Mutating a minibinder against a Winogradskyella LytTR-type domain

The target was an HTH LytTR-type domain-containing protein from an unclassified Winogradskyella.

Target sequence: MVLNKKITHKFKNTITLKGDNKLDVLKILPEDLVCISSADNYIEVNYLIQDKLHKKLLRNTLKGIQNELPYLLKVHRSHLINPSHFKEWNGSSSIILTEIKVPVSKNYKAALLEVI

Starting binder sequence: PSLLVRAVLESRVEGVEVLRAKELNSPNAAFIRLRIRVNGRRYIVKAFLDRYDGELLTVPPEGKVREEDLEEVERKFVRFVEKIKEAIKRAEQ

Structure prediction before any mutation:
């Protein structure tokens, strides 16, 4: 009988992600952030509420977010991930995170491999 | 090594061994891999640390732990994080 459990302790420090106006604010626990994707002048933040995946659009950049939250890893020119959500590889060029699949570009693969 | 990585490597808690401490995208972020000993068993625990807004943000540890050992593994991990915070504070004085 194998009795293995994930560590579930949560620290109560929140992070704040902001867009251009005062109503564009997302305040979450860092472990609830799954990944962030960019398109045009917006980022799409993929995060969990009660273990369900949600999305929020903010006017911001991946570079700006990573500068504020350097625990996030860039895995593609258009994607940052929370590496604690890594589940498995999906072939050689994408990964499965919590409820979402994200491409990984060749140049970013080595840094990801060091922490999974 | 960054101040954060040095703080990790200098921190001491009984039954906690640092297997790896690696600076991430900034001197303010690190990945750590620990071996935590509880009740004669050894567990591998990974975590991400980030010095955020004057605090040490800790992205929760991930590791497979027997249910009977979970509370003590978590207690040792939390104590280790507190030692890191203390080491950072001393170095900044």
């Amino acid at each position: 009988m194998v009795l293995n459990k994930k560590i579930t302790h949560k620290f109560k420090n929140t992070i704040t992600l902001k867009g251009d106006n005062k109503l564009d604010v997302l305040k979450i626990l860092p472990e609830d952030l799954v990944c962030i994707s960019s398109a045009d002048n917006y980022i799409e933040v993929n995060y969990l509420i009660q273990d369900k995946l949600h999305k929020k659009l903010l006017r911001n950049t991946l570079k700006g977010i990573q500068n504020e939250l350097p625990y996030l890893l860039k895995v593609h020119r258009s994607h940052l991930i929370n590496p604690s959500h890594f589940k498995e590889w999906n072939g050689s060029s994408s990964i499965i995170l919590t409820e979402i699949k994200v491409p990984v570009s060749k140049n970013y693969k080595a840094a990801l491999l060091e922490v999974i | 090594p960054s101040l954060l990585v040095r703080a990790v490597l200098e921190s001491r808690v009984e039954g906690v061994e640092v297997l790896r401490a690696k600076e991430l995208n900034s001197p303010n972020a690190a990945f750590i891999r620990l071996r935590i000993r509880v009740n004669g068993r050894r567990y591998i625990v990974k975590a991400f640390l980030d010095r955020y807004d004057g605090e040490l943000l800790t992205v929760p540890p991930e590791g497979k732990v027997r249910e009977e050992d979970l509370e003590e593994v978590e207690r040792k991990f939390v104590r280790f994080v507190e030692k890191i915070k203390e080491a950072i504070k001393r170095a900044e004085q």

All structures and outcomes described here were computed with a structural model, so they are plausible predictions that have not been measured.

The first mutant, Y52H with T58I, was worth a look because it left predicted binding about level with the starting design, which remained the reference. On binder strand 3, Y52 had lain against target I15 and L69 and hydrogen-bonded to the backbone of target T16. Histidine traded all this for a bond to the backbone of target E68. On strand 4, isoleucine touched target F11 as threonine had. The two effects may have been small, or may have cancelled.

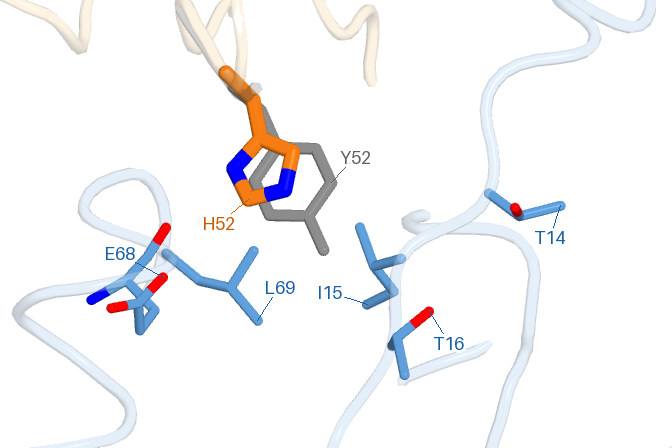
Y52H beside target T14, I15, T16, E68 and L69, with the old side chain gray, the new one orange and target residues blue. Here and below, any dashes link polar atoms that lie close in one sampled model; the text goes by what most predictions agree on, which may be fewer bonds.

For R33L with E67M, the predicted binding outcome was a gain, and this mutant became the reference. Leucine on strand 2 gave up the arginine's faint contact with target I116. Methionine on helix 2 brushed target L3, as glutamate had, and also target K5. Binder R20 gained a hydrogen bond to the backbone of target E114. A nonpolar side chain may suit the area around target L3, but these modest changes did not single out either mutation.

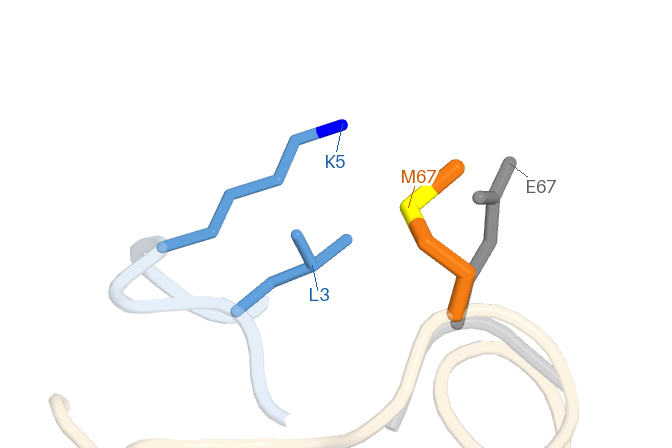
E67M with target L3 and K5.

Modelled binding by the V73I and K85R mutant trailed far behind that of the reference. Both sites lay on helix 2, where V73 had only grazed target I7 and K85 had no lasting target contact. The mutant could not be placed reliably, and the old contacts did not explain why such conservative changes cost so much.

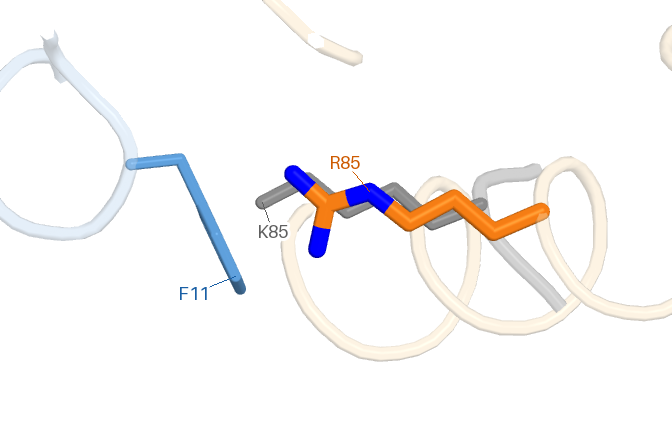
K85R with target F11.

With V65I and R66L on strand 5, the predicted interaction was essentially undisturbed, and the reference stood. Isoleucine kept the contact with target I7 and added a main-chain hydrogen bond to target N4. Leucine lay against target M1 and L3, whereas arginine had met target V2. Binder V45, K64 and V78 lost their respective contacts with target I7, N4 and F11, perhaps offsetting the additions.

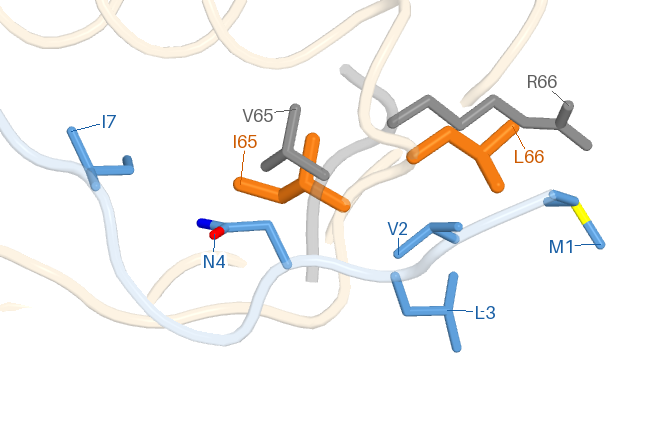
V65I and R66L with target M1, V2, L3, N4 and I7.

The N25S and V73H mutant was predicted to bind far less strongly than the reference. Binder loop residue N25 had touched target Q66 and hydrogen-bonded to the backbone of target L72, which the shorter serine might not reach. No dependable pose emerged to test that idea. This was also another large loss involving binder V73, suggesting that the valine mattered beyond its slight contact with target I7.

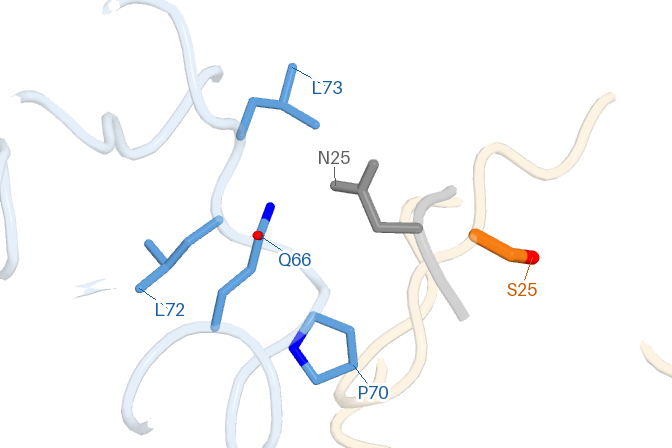
N25S, laid onto the reference pose, with target Q66, P70, L72 and L73.

N28V with K46F deserved attention because it severely impaired predicted binding. Valine lost the binder loop's glancing contact between N28 and target P70. On strand 3, K46 had skimmed target V115 and I116, while phenylalanine settled against target P83 and S84. The whole binder sat differently, so the new aromatic contacts may have come at the expense of the earlier fit.

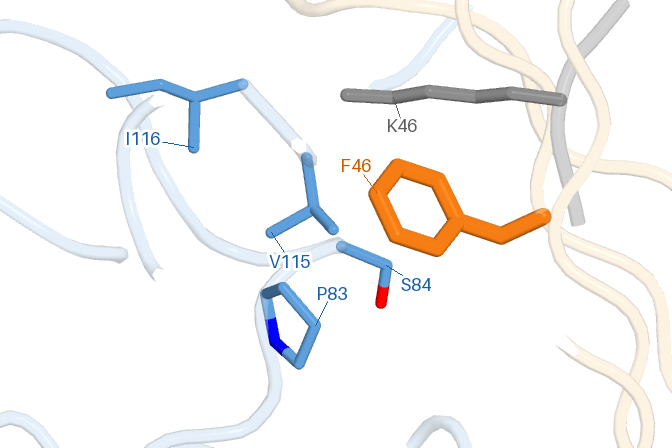
K46F with target P83, S84, V115 and I116.

Against the reference, the computed outcome for N28E with D50Y was a large loss. Glutamate still only grazed target P70. On strand 3, D50 had contacted target L69, P70 and Y71 and hydrogen-bonded to the backbone of the last. Tyrosine reached target P30 but gave up that bond and target L69. Binder S26, F48 and L57 also parted from target P70, S84 and I15, respectively. Either the ring or the loop's new charge could have been responsible.

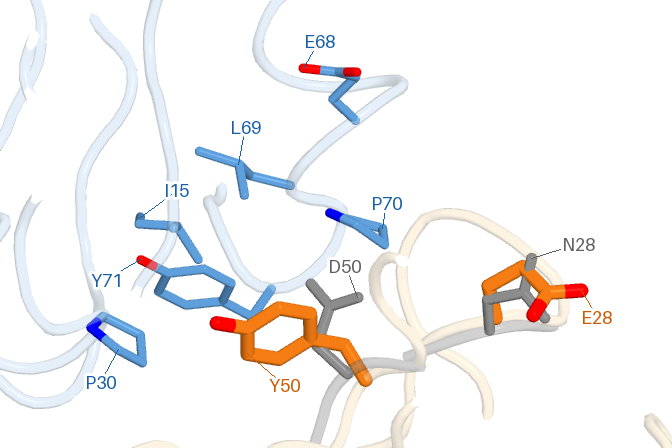
D50Y and N28E with target I15, P30, E68, L69, P70 and Y71.

Predicted binding by the E62D and E74D mutant fell far short of the reference, and no reliable pose was found. Both mutations kept the charge and removed a methylene group. Binder loop residue E62 had lightly touched target K6 and S84, while E74 on helix 2 had rested on target I7 and H9 and bonded to the latter's backbone. Lost reach at position 74 was a plausible cause, though it was not isolated.

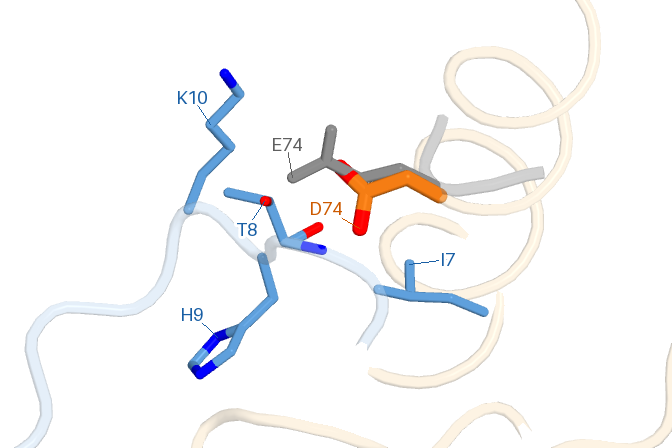
E74D, laid onto the reference pose, with target I7, T8, H9 and K10.

Owing to K46M and P61H, the modelled interaction was badly undermined. Binder K46 had made only marginal contact with target V115 and I116, while P61, in the loop after strand 4, had leaned on target I7. Removing the lysine's charge or reshaping the loop might have mattered, but the mutant's placement was too uncertain to tell.

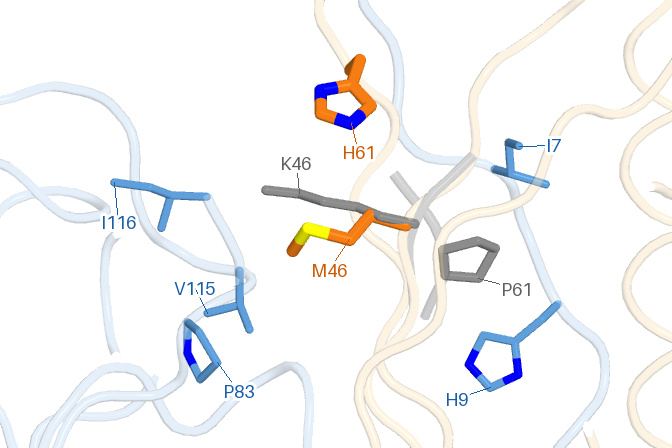
P61H and K46M, laid onto the reference pose, with target I7, H9, P83, V115 and I116.

The D50F and K85R mutant was expected to bind more strongly than the reference, and replaced it. Phenylalanine lost the aspartate's hydrogen bond but covered target I15, P30, P70 and Y71, a largely nonpolar patch suited to an aromatic ring. The gain came although binder N25, S26 and L57 lost their links to target L72, P70 and I15, respectively. R85 made no steady target contact, so F50 was the likelier contributor. Tyrosine had missed target I15 in the earlier mutant, where its hydroxyl or the accompanying N28E may have interfered.

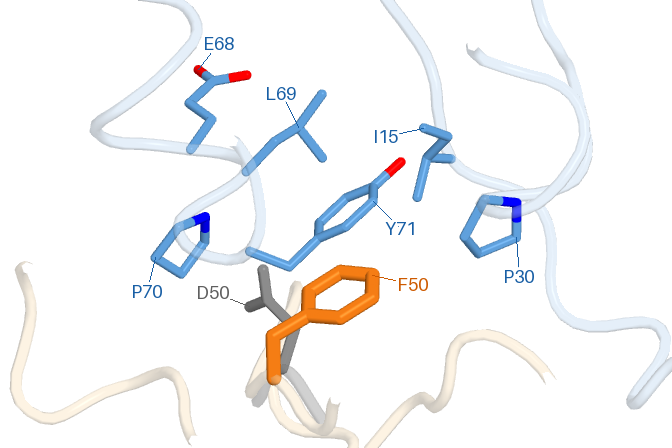
D50F with target I15, P30, E68, L69, P70 and Y71.

The combination of K46R, G63A and V65I merited a look because it hardly moved predicted binding. Arginine kept the lysine's hydrogen bond to the backbone of target V115 and added contact with target I116. On strand 5, A63 and I65 formed main-chain hydrogen bonds with target K5 and L3, as paired strands do. The contacts did not explain why these additions brought no clear benefit, and the reference was retained.

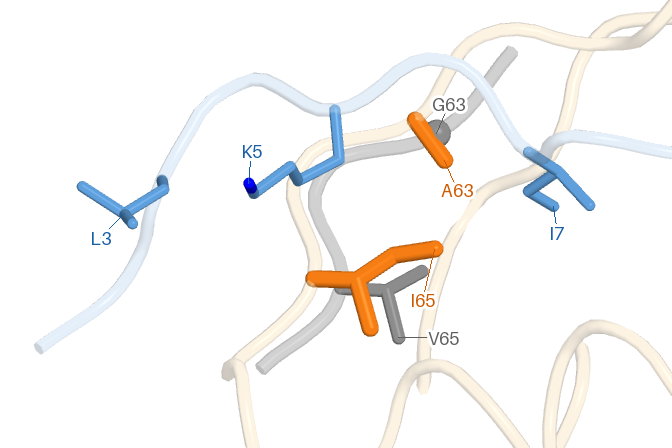
V65I and G63A with target L3, K5 and I7.

For V45L, K46L and F50M, all on strand 3, the predicted outcome was a heavy loss, with no trustworthy pose. Binder V45 had made no steady target contact. Leucine at 46 lacked an amine to bond with the backbone of target V115, and flexible methionine may have covered the patch around target P30 and Y71 less well than a flat ring. Their shares of the loss could not be separated.

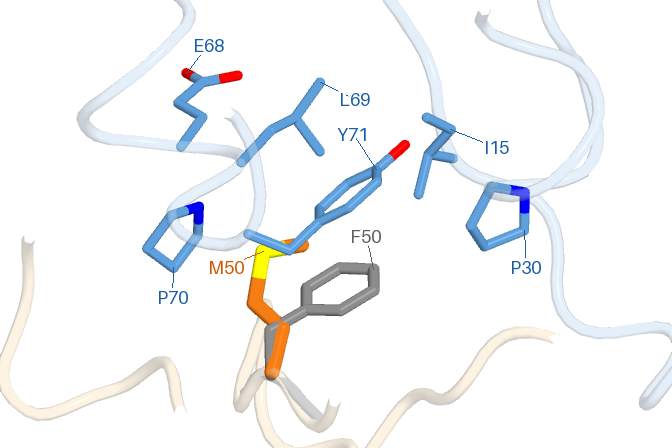
F50M, laid onto the reference pose, with target I15, P30, E68, L69, P70 and Y71.

Computed binding by the R20N and L24R mutant lagged far behind the reference. On strand 1, asparagine lost the arginine's hydrogen bond to the backbone of target E114. Binder loop residue L24 had nestled against target Y71 and L73, whereas its replacement bonded to the backbone of target A111 and formed a salt bridge with target E114. Binder K22 and F48 lost contact with target E114 and S84, respectively. The new polar links, and some gains elsewhere, apparently could not repay what was given up.

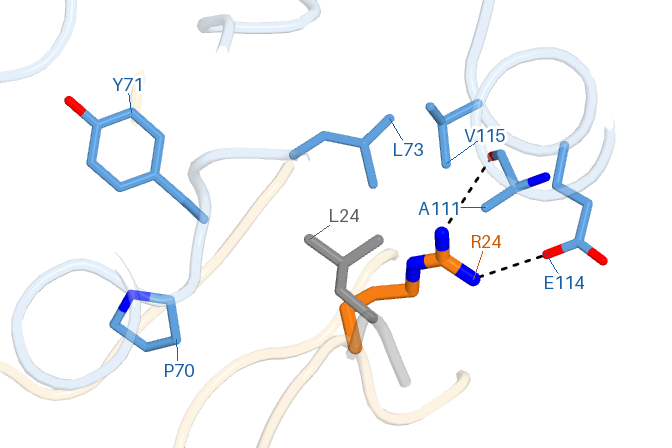
L24R with target P70, Y71, L73, A111, E114 and V115.

Under R20M, F48Y and P61F, the predicted interaction was little changed, so the reference stayed. Methionine lost the bond to target E114 and merely brushed it. On strand 3, tyrosine preserved the ring's contacts with target P83, S84 and V115 and added a hydrogen bond to the backbone of the last. Phenylalanine at 61 met target S84 instead of I7, and binder L24 picked up target V115. Gains and losses may have balanced.

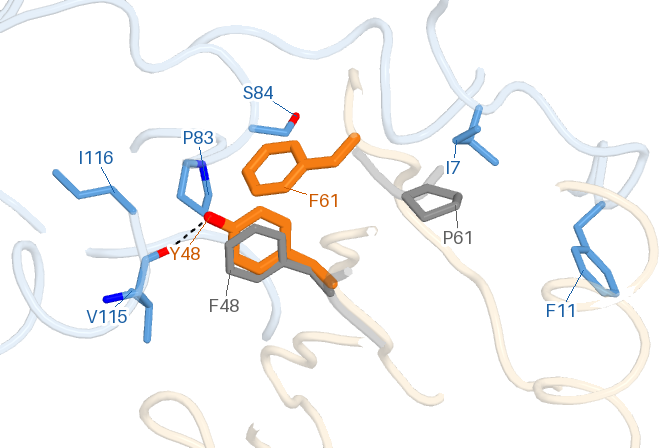
F48Y and P61F with target I7, F11, P83, S84, V115 and I116.

The F48V and R66V mutant was modelled as binding less strongly than the reference. Valine at 48 touched target Y71 and left target P83, S84 and V115, while position 66 shifted from target M1 to V2. A new bond from binder E74 to the backbone of target T8 did not compensate. Since phenylalanine and tyrosine had both spanned the abandoned patch, position 48 probably needed a large ring.

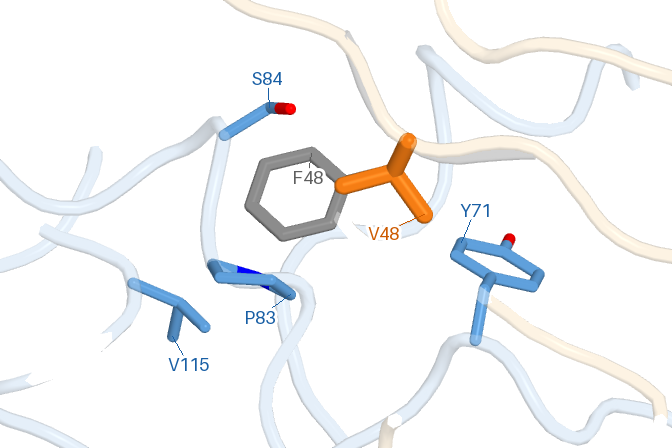
F48V with target Y71, P83, S84 and V115.

A29Q with E62F was worth examining because it sharply weakened predicted binding. On strand 2, A29 had sat against target P70, where glutamine might not fit. Binder E62 had only skimmed target S84, and phenylalanine put a bulky nonpolar group in that loop. Without a credible pose, neither explanation could be confirmed.

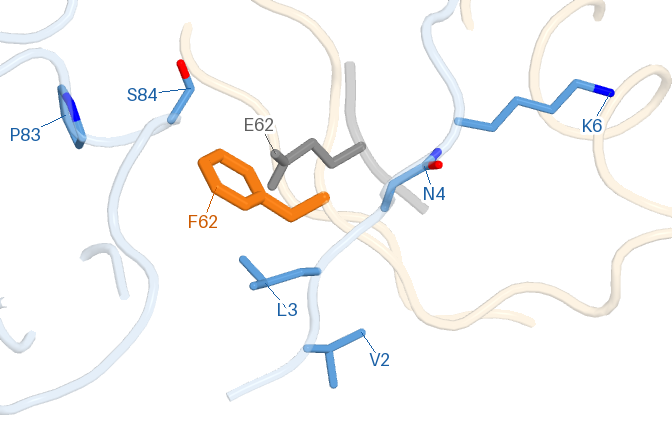
E62F with target V2, L3, N4, K6, P83 and S84.

Relative to the reference, the modelled outcome for Y52K with V65I was a loss. Lysine formed a salt bridge with target E68 but surrendered the tyrosine's contacts with target I15, T16 and L69. Isoleucine gained a main-chain bond to target L3 and contact with target I7. V65I had appeared in neutral mutants, so suspicion fell on lysine. Histidine had shed the same contacts without a net penalty, perhaps because a ring suited the site better than a charged chain, or because T58I compensated.

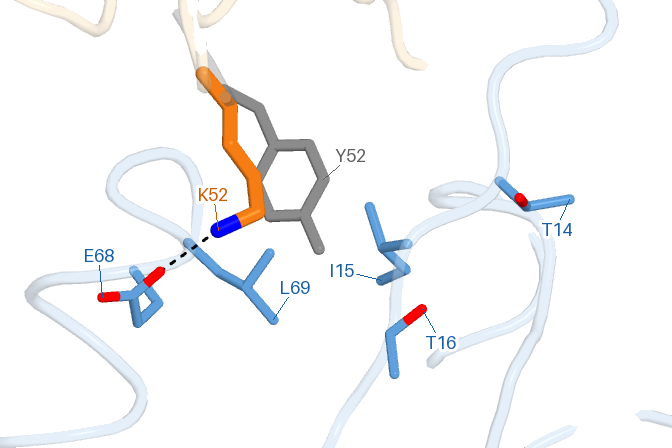
Y52K with target T14, I15, T16, E68 and L69.

Predicted binding by the T58V, P61G and G63V mutant surpassed that of the reference, and all three mutations were kept. V58 offered target F11 a wholly nonpolar side chain. Glycine at 61 loosened the proline's contact with target I7, while V63, where glycine had made no steady contact, lay against that isoleucine and formed a main-chain bond with target K5. Binder L57 and V59 gained target P30 and binder S26 regained target P70, although binder P60 left target E31. A more flexible loop may have helped strand 5 pair with the target, but no mutation was tested alone.

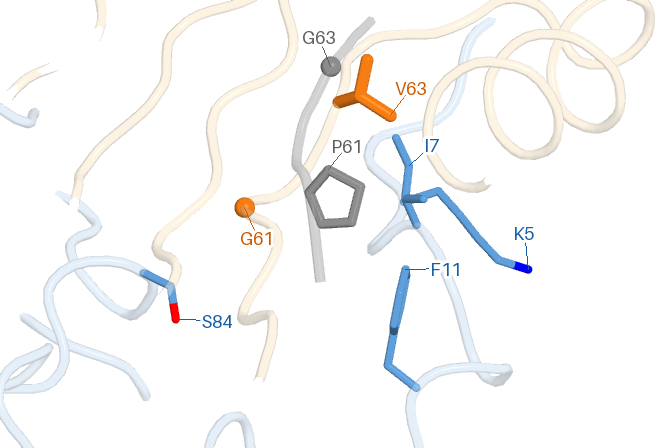
G63V and P61G with target K5, I7, F11 and S84.

This mutant was the best overall, and was predicted to bind far better than the starting design. It carried R33L, D50F, T58V, P61G, G63V, E67M and K85R.

Final binder sequence: PSLLVRAVLESRVEGVEVLRAKELNSPNAAFILLRIRVNGRRYIVKAFLFRYDGELLVVPGEVKVRMEDLEEVERKFVRFVEKIREAIKRAEQ

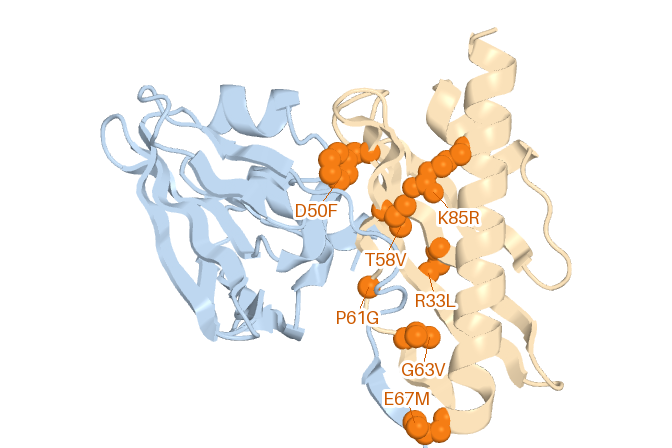
The final complex, with the target pale blue, the binder pale orange and side chains that differ from the start as orange spheres.

For this target, the predictions favored a row of aromatic side chains on binder strand 3: phenylalanine or tyrosine at 48 against target P83, S84 and V115, phenylalanine at 50 over target I15, P30, P70 and Y71, and tyrosine at 52 beside target I15 and L69. Nonpolar binder residues at 57 and 59 covered target P30, and those at 58, 77 and 81 met target F11. The favored design also paired its backbone with the target's N-terminal segment through V63, V65 and M67, following a glycine at 61. Its basic residues at 20 and 22 faced target E114, and a hydrogen-bond donor at 46 reached the target's C-terminal backbone.

The predictions disfavored mutants with a small side chain at binder position 48, lysine at 52, arginine at 24, a nonpolar residue at 46, more bulk at 29, shorter acids at 62 and 74, or replacements for N28 or V73. Each warning came from combined mutations and so remained tentative. Overall, they favored preserving and extending nonpolar contact, while an extra hydrogen bond or salt bridge was no assurance of stronger predicted binding.